# Nanobody mutations against an archaeal winged helix-turn-helix regulator

The target was a winged helix-turn-helix transcriptional regulator from Archaea, possibly a single domain of it.

Target sequence: MKNELLILKALADETRLKIVELLIEGEKCVCEIFPYIKRTQSTISLQLEVLKKAGILDSKKQGRKVYYFISNNKIYSILELLGIKTDKKNKNNGNNKDYKNKTYKK

Starting nanobody, numbered sequentially along the chain: QVQLQESGGGLVQPGGSLRLSCAASGSSFIPDFMGWYRQVPGKERELVATIDTDGITKFADSARGRFTISRGNAKNTVYLQMNNLKPEDTAVYYCWSFTFDYSQTETWGQGTQVTVSS

All structures and outcomes below were predicted computationally, and none was tested by experiment.

## The CDR loops

Round 1 changed the binder's aspartate 32 to asparagine (CDR1) and aspartate 54 to arginine (CDR2). The starting design, the initial template, had no reliable pose from which to read contacts. For this variant, binding probably persisted unchanged. Removing the two negative charges left the pose unresolved.

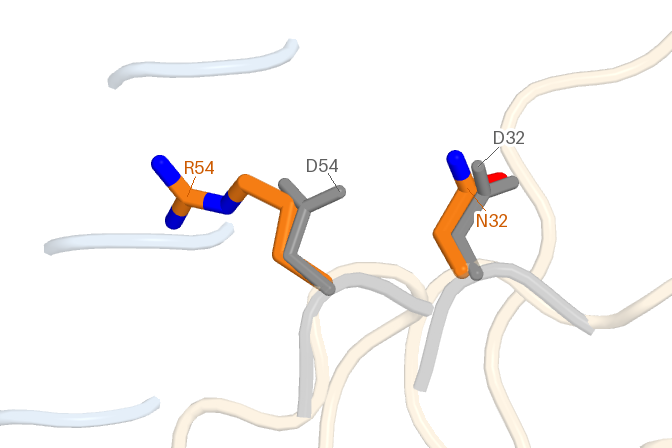
Aspartate 32 to asparagine and aspartate 54 to arginine, with old side chains gray, new ones orange and no target residue (blue in close-ups) near enough to draw. Throughout, dashed lines are the polar contacts of just the one model drawn; some don't hold up in repeat predictions, and the text doesn't count them.

Round 2 tried phenylalanine 100 to methionine and threonine 105 to arginine, both in CDR3 and without known partners. Binding dropped, per the model. No dependable pose emerged to explain why.

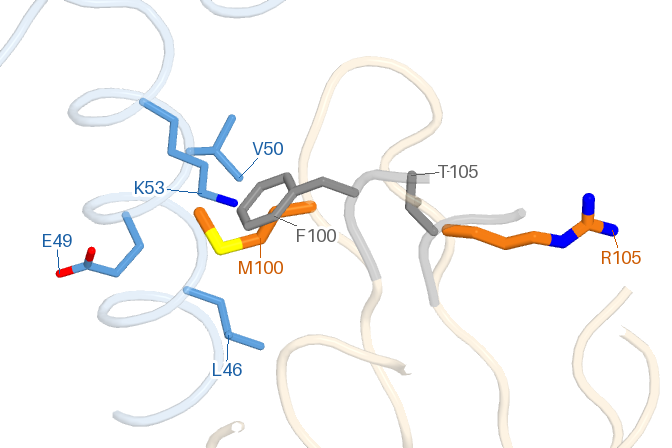
Phenylalanine 100 to methionine and threonine 105 to arginine, with the target's Leu46, Glu49, Val50 and Lys53.

Round 3 changed aspartate 52 to glutamate and aspartate 54 to isoleucine in the still unplaced CDR2. The predicted verdict was worse binding. The docking remained uncertain.

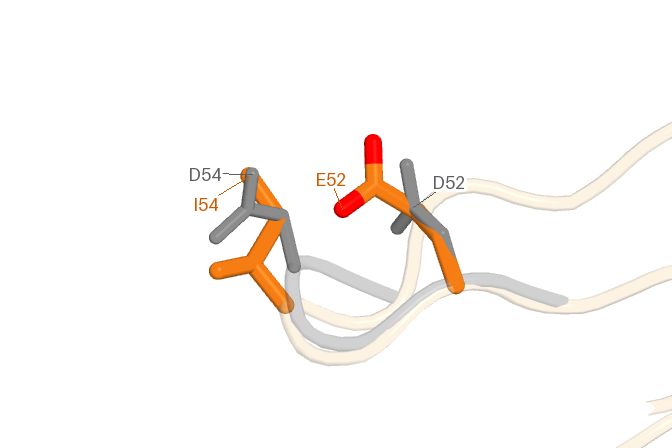
Aspartate 52 to glutamate and aspartate 54 to isoleucine, with no target residue in range.

Round 4 combined aspartate 52 to threonine with two CDR3 mutations, phenylalanine 98 to leucine and phenylalanine 100 to methionine. Per the model, these probably lowered affinity. Losing two aromatic rings may have mattered, but no contacts could be assigned before or after.

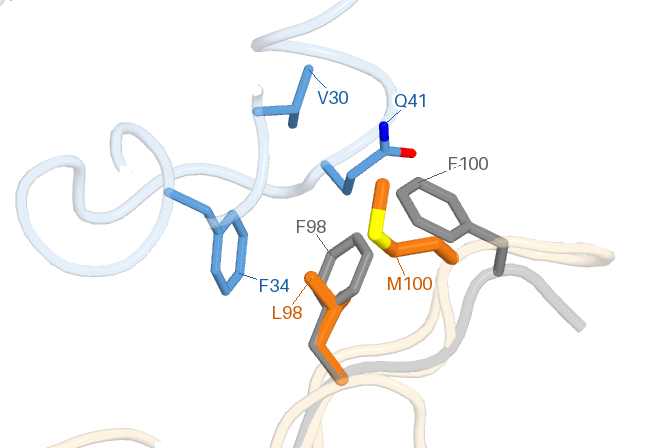
Phenylalanine 98 to leucine and phenylalanine 100 to methionine, with the target's Val30, Phe34 and Gln41.

Round 5 changed aspartate 54 to glycine and, in CDR3, aspartate 101 to valine and serine 103 to aspartate. Versus the template, the variant was predicted to bind worse. It too lacked a settled pose.

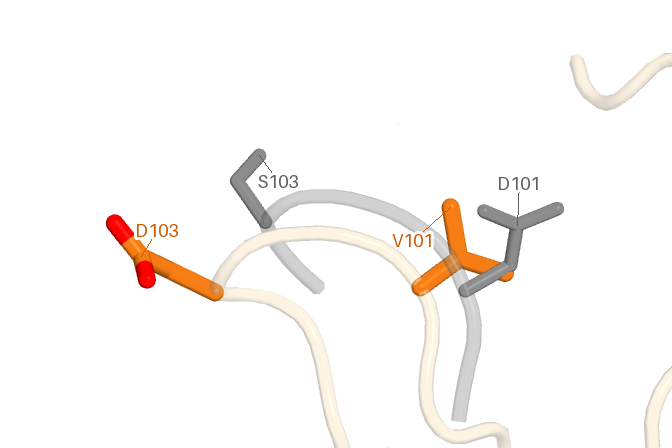
Aspartate 101 to valine and serine 103 to aspartate, with no target residue nearby.

## Around CDR1

Round 6 changed phenylalanine 33 to valine in CDR1 and phenylalanine 100 to glutamine, neither with established contacts. The computed effect on binding was negative. Aromatic surface had again been removed, though the uncertain pose left the cause open.

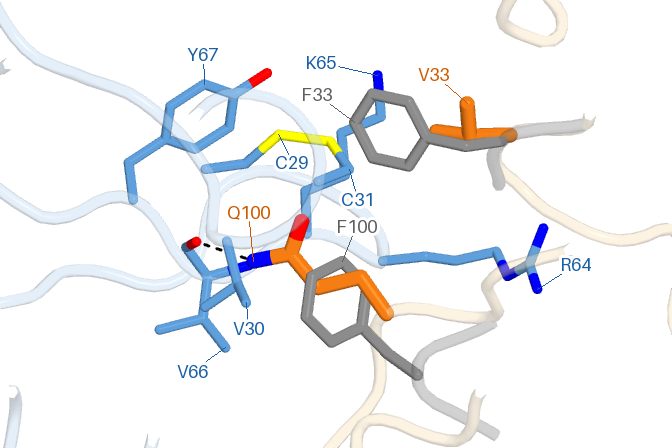
Phenylalanine 33 to valine and phenylalanine 100 to glutamine, with target residues Cys29 to Cys31 and Arg64 to Tyr67.

Round 7 changed phenylalanine 33 to tryptophan and aspartate 52 to glutamate, still on the unplaced starting design. For this variant, predicted binding improved greatly, and it became the template. A credible pose appeared, with Trp33 lying against the target's helical Leu46, Glu49, Val50 and Lys53, and Glu52 forming a salt bridge to that lysine. The broad indole plausibly suited this patch of aliphatic carbon edged with charges. Glu52 had not helped in its round 3 pairing, but neither mutation was tested alone.

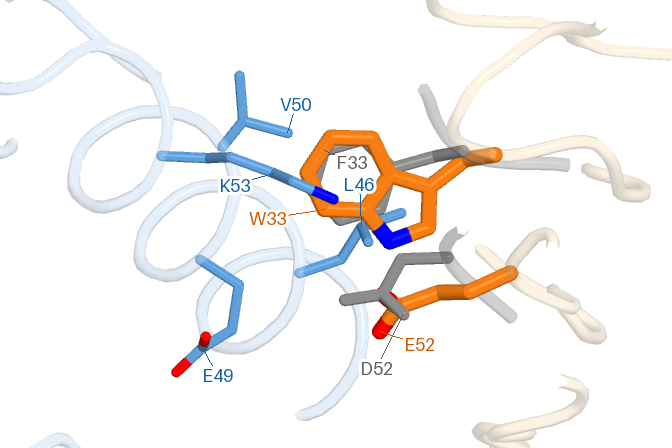
Phenylalanine 33 to tryptophan and aspartate 52 to glutamate, with the target's Leu46, Glu49, Val50 and Lys53.

Round 8 tried proline 31 to phenylalanine, at a CDR1 position with no persistent target contact. Binding rose, per the model, and the mutation entered the template. Phe31 made no lasting contact either. Elsewhere, the binder's Phe100 gained packing and a backbone hydrogen bond with the target's Lys9, while its Glu106 lost a salt bridge to Arg16. The benefit was probably indirect, perhaps because removing the proline let the loops settle differently.

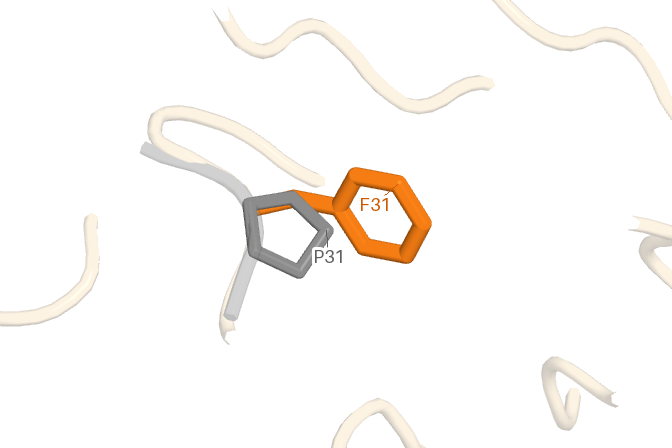
Proline 31 to phenylalanine, with no target residue close enough to show.

## CDR2 and the target's Leu46

Round 9 changed serine 28 to threonine in CDR1 and threonine 50 to tyrosine in CDR2. Ser28 had no regular partner, whereas Thr50 rested against the target's Leu46. The modelled verdict was worse binding. Tyr50 still reached Leu46, but the binder's Phe100 no longer packed against Lys9, suggesting a shifted fit.

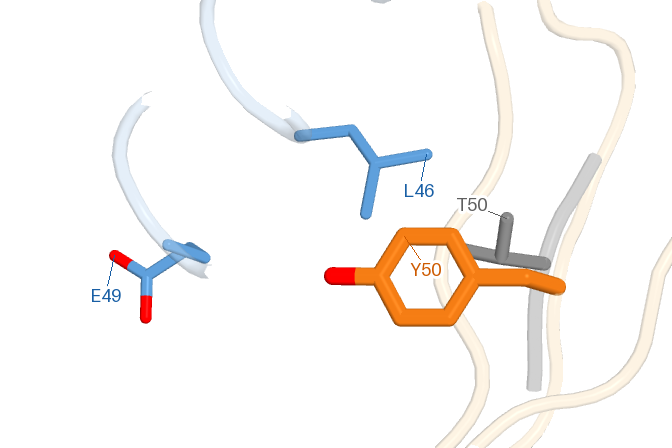
Threonine 50 to tyrosine, with the target's Leu46 and Glu49.

Round 10 made threonine 50 to tyrosine alone, at the same Leu46 contact. Per the model, it lowered affinity sharply. The leucine contact survived, but the binder's Asp32 lost its salt bridge to the target's Lys53, and Phe100 lost both interactions with Lys9. New contacts, from Phe100 to Val50 and from the Ser103 backbone to Lys9, evidently did not compensate. The ring was probably too bulky for a site that threonine already filled.

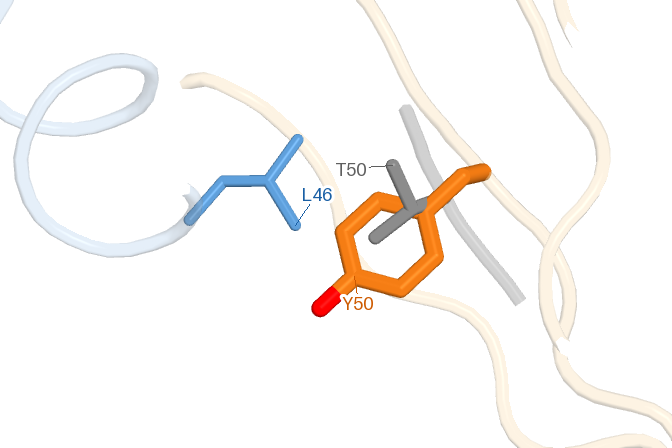
Threonine 50 to tyrosine, with the target's Leu46.

Round 11 paired threonine 50 to tyrosine with threonine 105 to alanine; the two threonines had touched the target's Leu46 and Lys9, respectively. Versus the template, this variant was predicted to bind far worse. Both replacements kept those partners, so the contacts gave no explanation, although round 10 implicated the tyrosine.

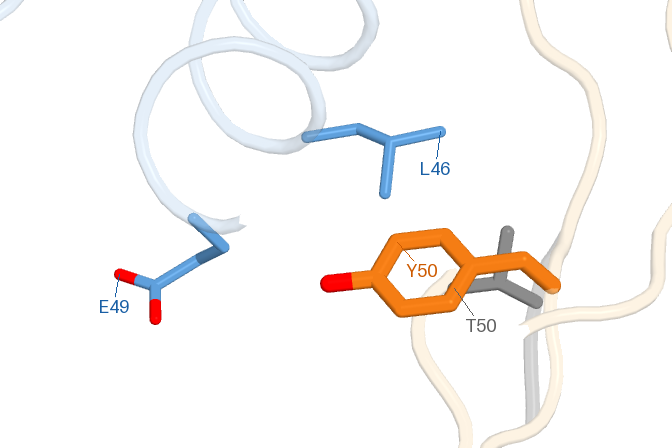
Threonine 50 to tyrosine, with Leu46 and Glu49 of the target.

## CDR3 and the neighbouring loops

Round 12 changed phenylalanine 59 to leucine in CDR2 and phenylalanine 100 to tyrosine. Phe59 had only grazed the target's Ser42. Phe100 had nestled among Leu6, Lys9, Lys53 and Ala54, with its backbone hydrogen-bonded to Lys9. The predicted effect on binding was strongly negative.

Leu59 made no stable contact, and Tyr100 lost Lys9 while hydrogen-bonding to the backbone of the target's Val50. The binder's Asp32 and framework Glu46 lost salt bridges to Lys53 and Arg39, respectively, although Glu52 gained one to Lys53 and Tyr102 reached Leu5. The added hydroxyl may have repositioned the ring, but a contribution from Leu59 could not be excluded.

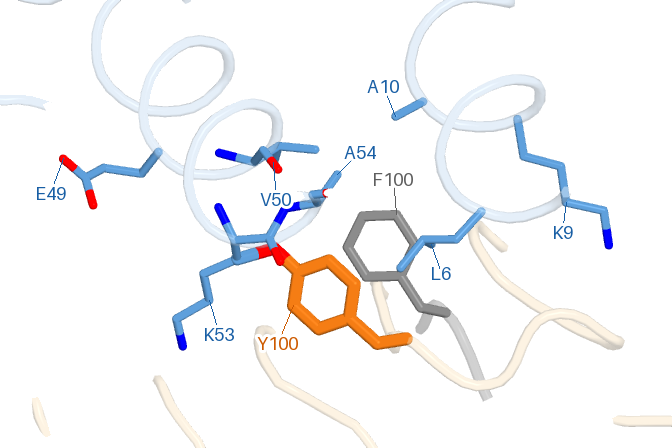
Phenylalanine 100 to tyrosine, with target residues including Leu6, Lys9, Val50, Lys53 and Ala54.

Round 13 changed phenylalanine 98 to serine and phenylalanine 100 to serine. The first ring had covered the target's Val50, and the second had spanned Leu6, Lys9, Lys53 and Ala54. For this variant, binding probably deteriorated severely. No reliable pose remained, presumably because small polar side chains could not replace so much nonpolar packing.

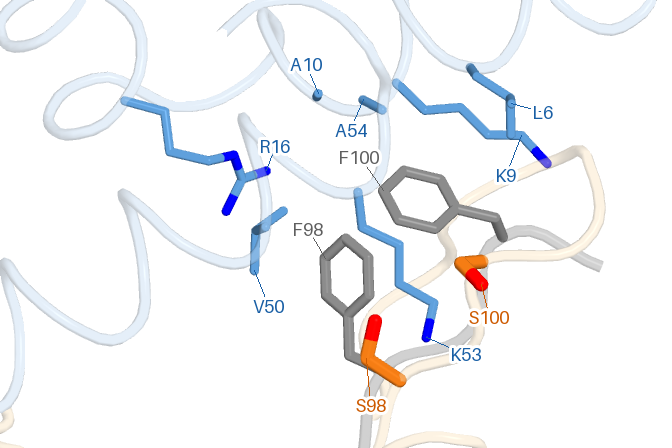
Phenylalanines 98 and 100 to serine, overlaid on the template's pose with target residues including Leu6, Lys9, Val50 and Lys53.

Round 14 tried glutamate 52 to aspartate, threonine 53 to lysine and threonine 105 to alanine. The two CDR2 residues had no consistent contact in this template, while Thr105 leaned on the target's Lys9. Binding rose, per the model, and all three mutations were carried forward. Ala105 retained Lys9, and the binder's Asp52 and Lys53 found no steady partner. However, its Lys58 now hydrogen-bonded to the target's Ser45 and packed against Ser45 and Leu46. CDR2 may have been reseated, though no single mutation could be credited.

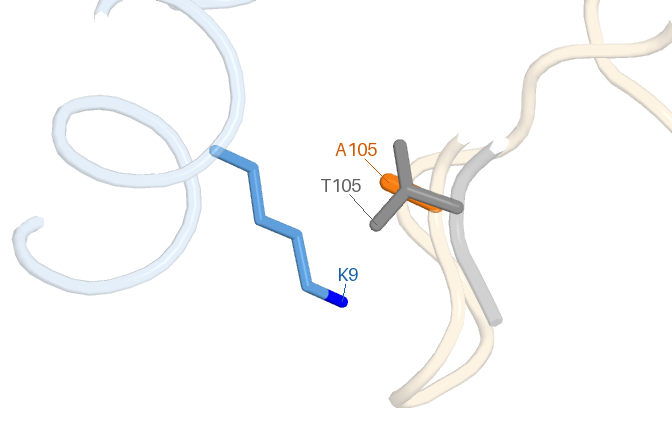
Threonine 105 to alanine, with the target's Lys9.

Round 15 changed lysine 58 to tyrosine, phenylalanine 98 to histidine and serine 103 to lysine. On the target, Lys58 had held Ser45 and Leu46, Phe98 had met Arg16 and Val50, and Ser103 had brushed Lys9. The predicted verdict was much worse binding. The pose became unreliable. Disruption at position 58, a more polar ring at 98 and positive charge near Lys9 were all possible causes.

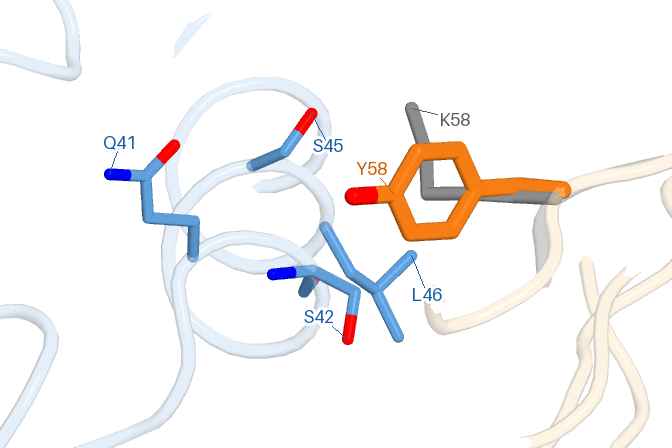
Lysine 58 to tyrosine, overlaid on the template's pose with the target's Gln41, Ser42, Ser45 and Leu46.

Round 16 changed aspartate 32 to isoleucine, threonine 50 to glycine and phenylalanine 98 to glycine. Asp32 had formed a salt bridge with the target's Lys53, Thr50 had touched Leu46, and Phe98 had packed against Arg16 and Val50. Per the model, the mutations greatly lowered affinity. The complex lost its defined pose, probably because a charge pair and two packing side chains went at once.

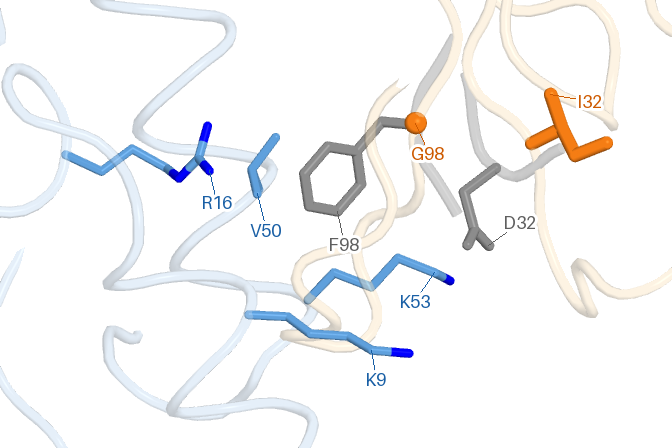
Aspartate 32 to isoleucine and phenylalanine 98 to glycine, overlaid on the template's pose with the target's Lys9, Arg16, Val50 and Lys53.

Round 17 changed tyrosine 102 to glycine, at a CDR3 residue whose backbone hydrogen-bonded to the target's Lys9. Versus the template, the variant was predicted to bind about equally well, and the template was retained. Gly102 kept the bond, suggesting that the ring contributed little.

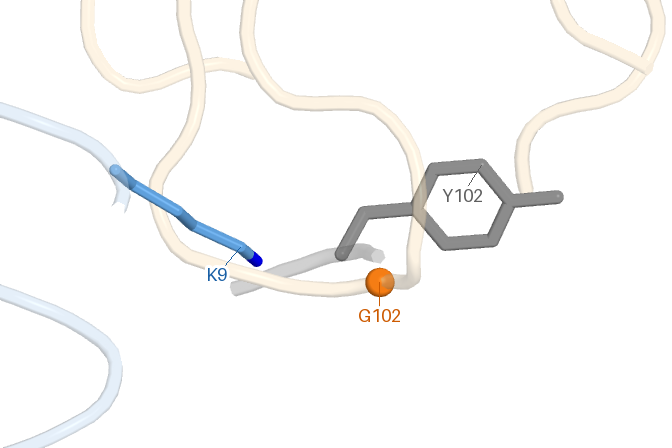
Tyrosine 102 to glycine, with the target's Lys9.

## The assembled interface

The round 14 design was best overall, with far better predicted binding than the start and a moderately confident interface. It carried Phe31, Trp33, Lys53 and Ala105, while position 52 had returned to aspartate.

Final sequence: QVQLQESGGGLVQPGGSLRLSCAASGSSFIFDWMGWYRQVPGKERELVATIDKDGITKFADSARGRFTISRGNAKNTVYLQMNNLKPEDTAVYYCWSFTFDYSQAETWGQGTQVTVSS

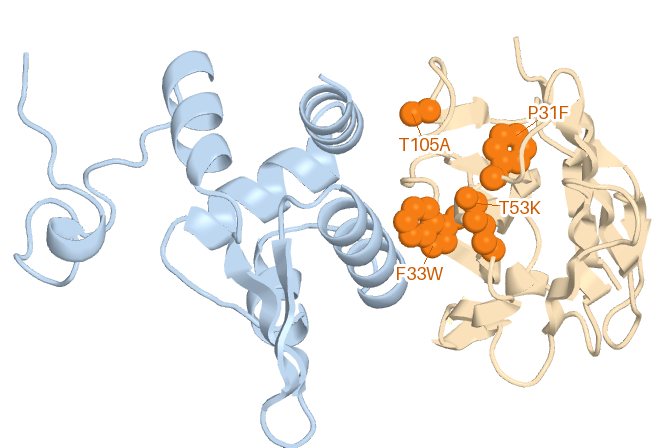
The final complex, with the target pale blue, the binder pale orange and side chains differing from the start as orange spheres.

The predictions favored large, mostly nonpolar rings against the target's helices: Trp33 over Leu46, Glu49, Val50 and Lys53; Phe98 at Arg16 and Val50; and Phe100 among Leu6, Lys9, Ala10, Lys53 and Ala54. Around these, the best design offered an acidic Asp32 to the target's Lys53, a compact Thr50 to Leu46, a long polar Lys58 to Ser45, and CDR3 backbone hydrogen bonds to Lys9. Phenylalanine was preferred to proline at position 31, apparently indirectly, and small residues sufficed at 102 and 105.

Several other contacts were never probed by mutation. The binder's framework residues Glu44 to Leu47 engaged the target's Arg39, Thr40, Ser42 and Thr43, including a salt bridge from Glu46 to Arg39. Its Tyr37, Leu47 and Trp96 surrounded the target's Leu46, and its Glu106 sat near the like-charged Asp13.

The predictions most clearly disfavored a bulky tyrosine at position 50. Every variant that replaced Phe98 or Phe100 also fared worse, although always with accompanying mutations, so the predictions favored keeping both rings.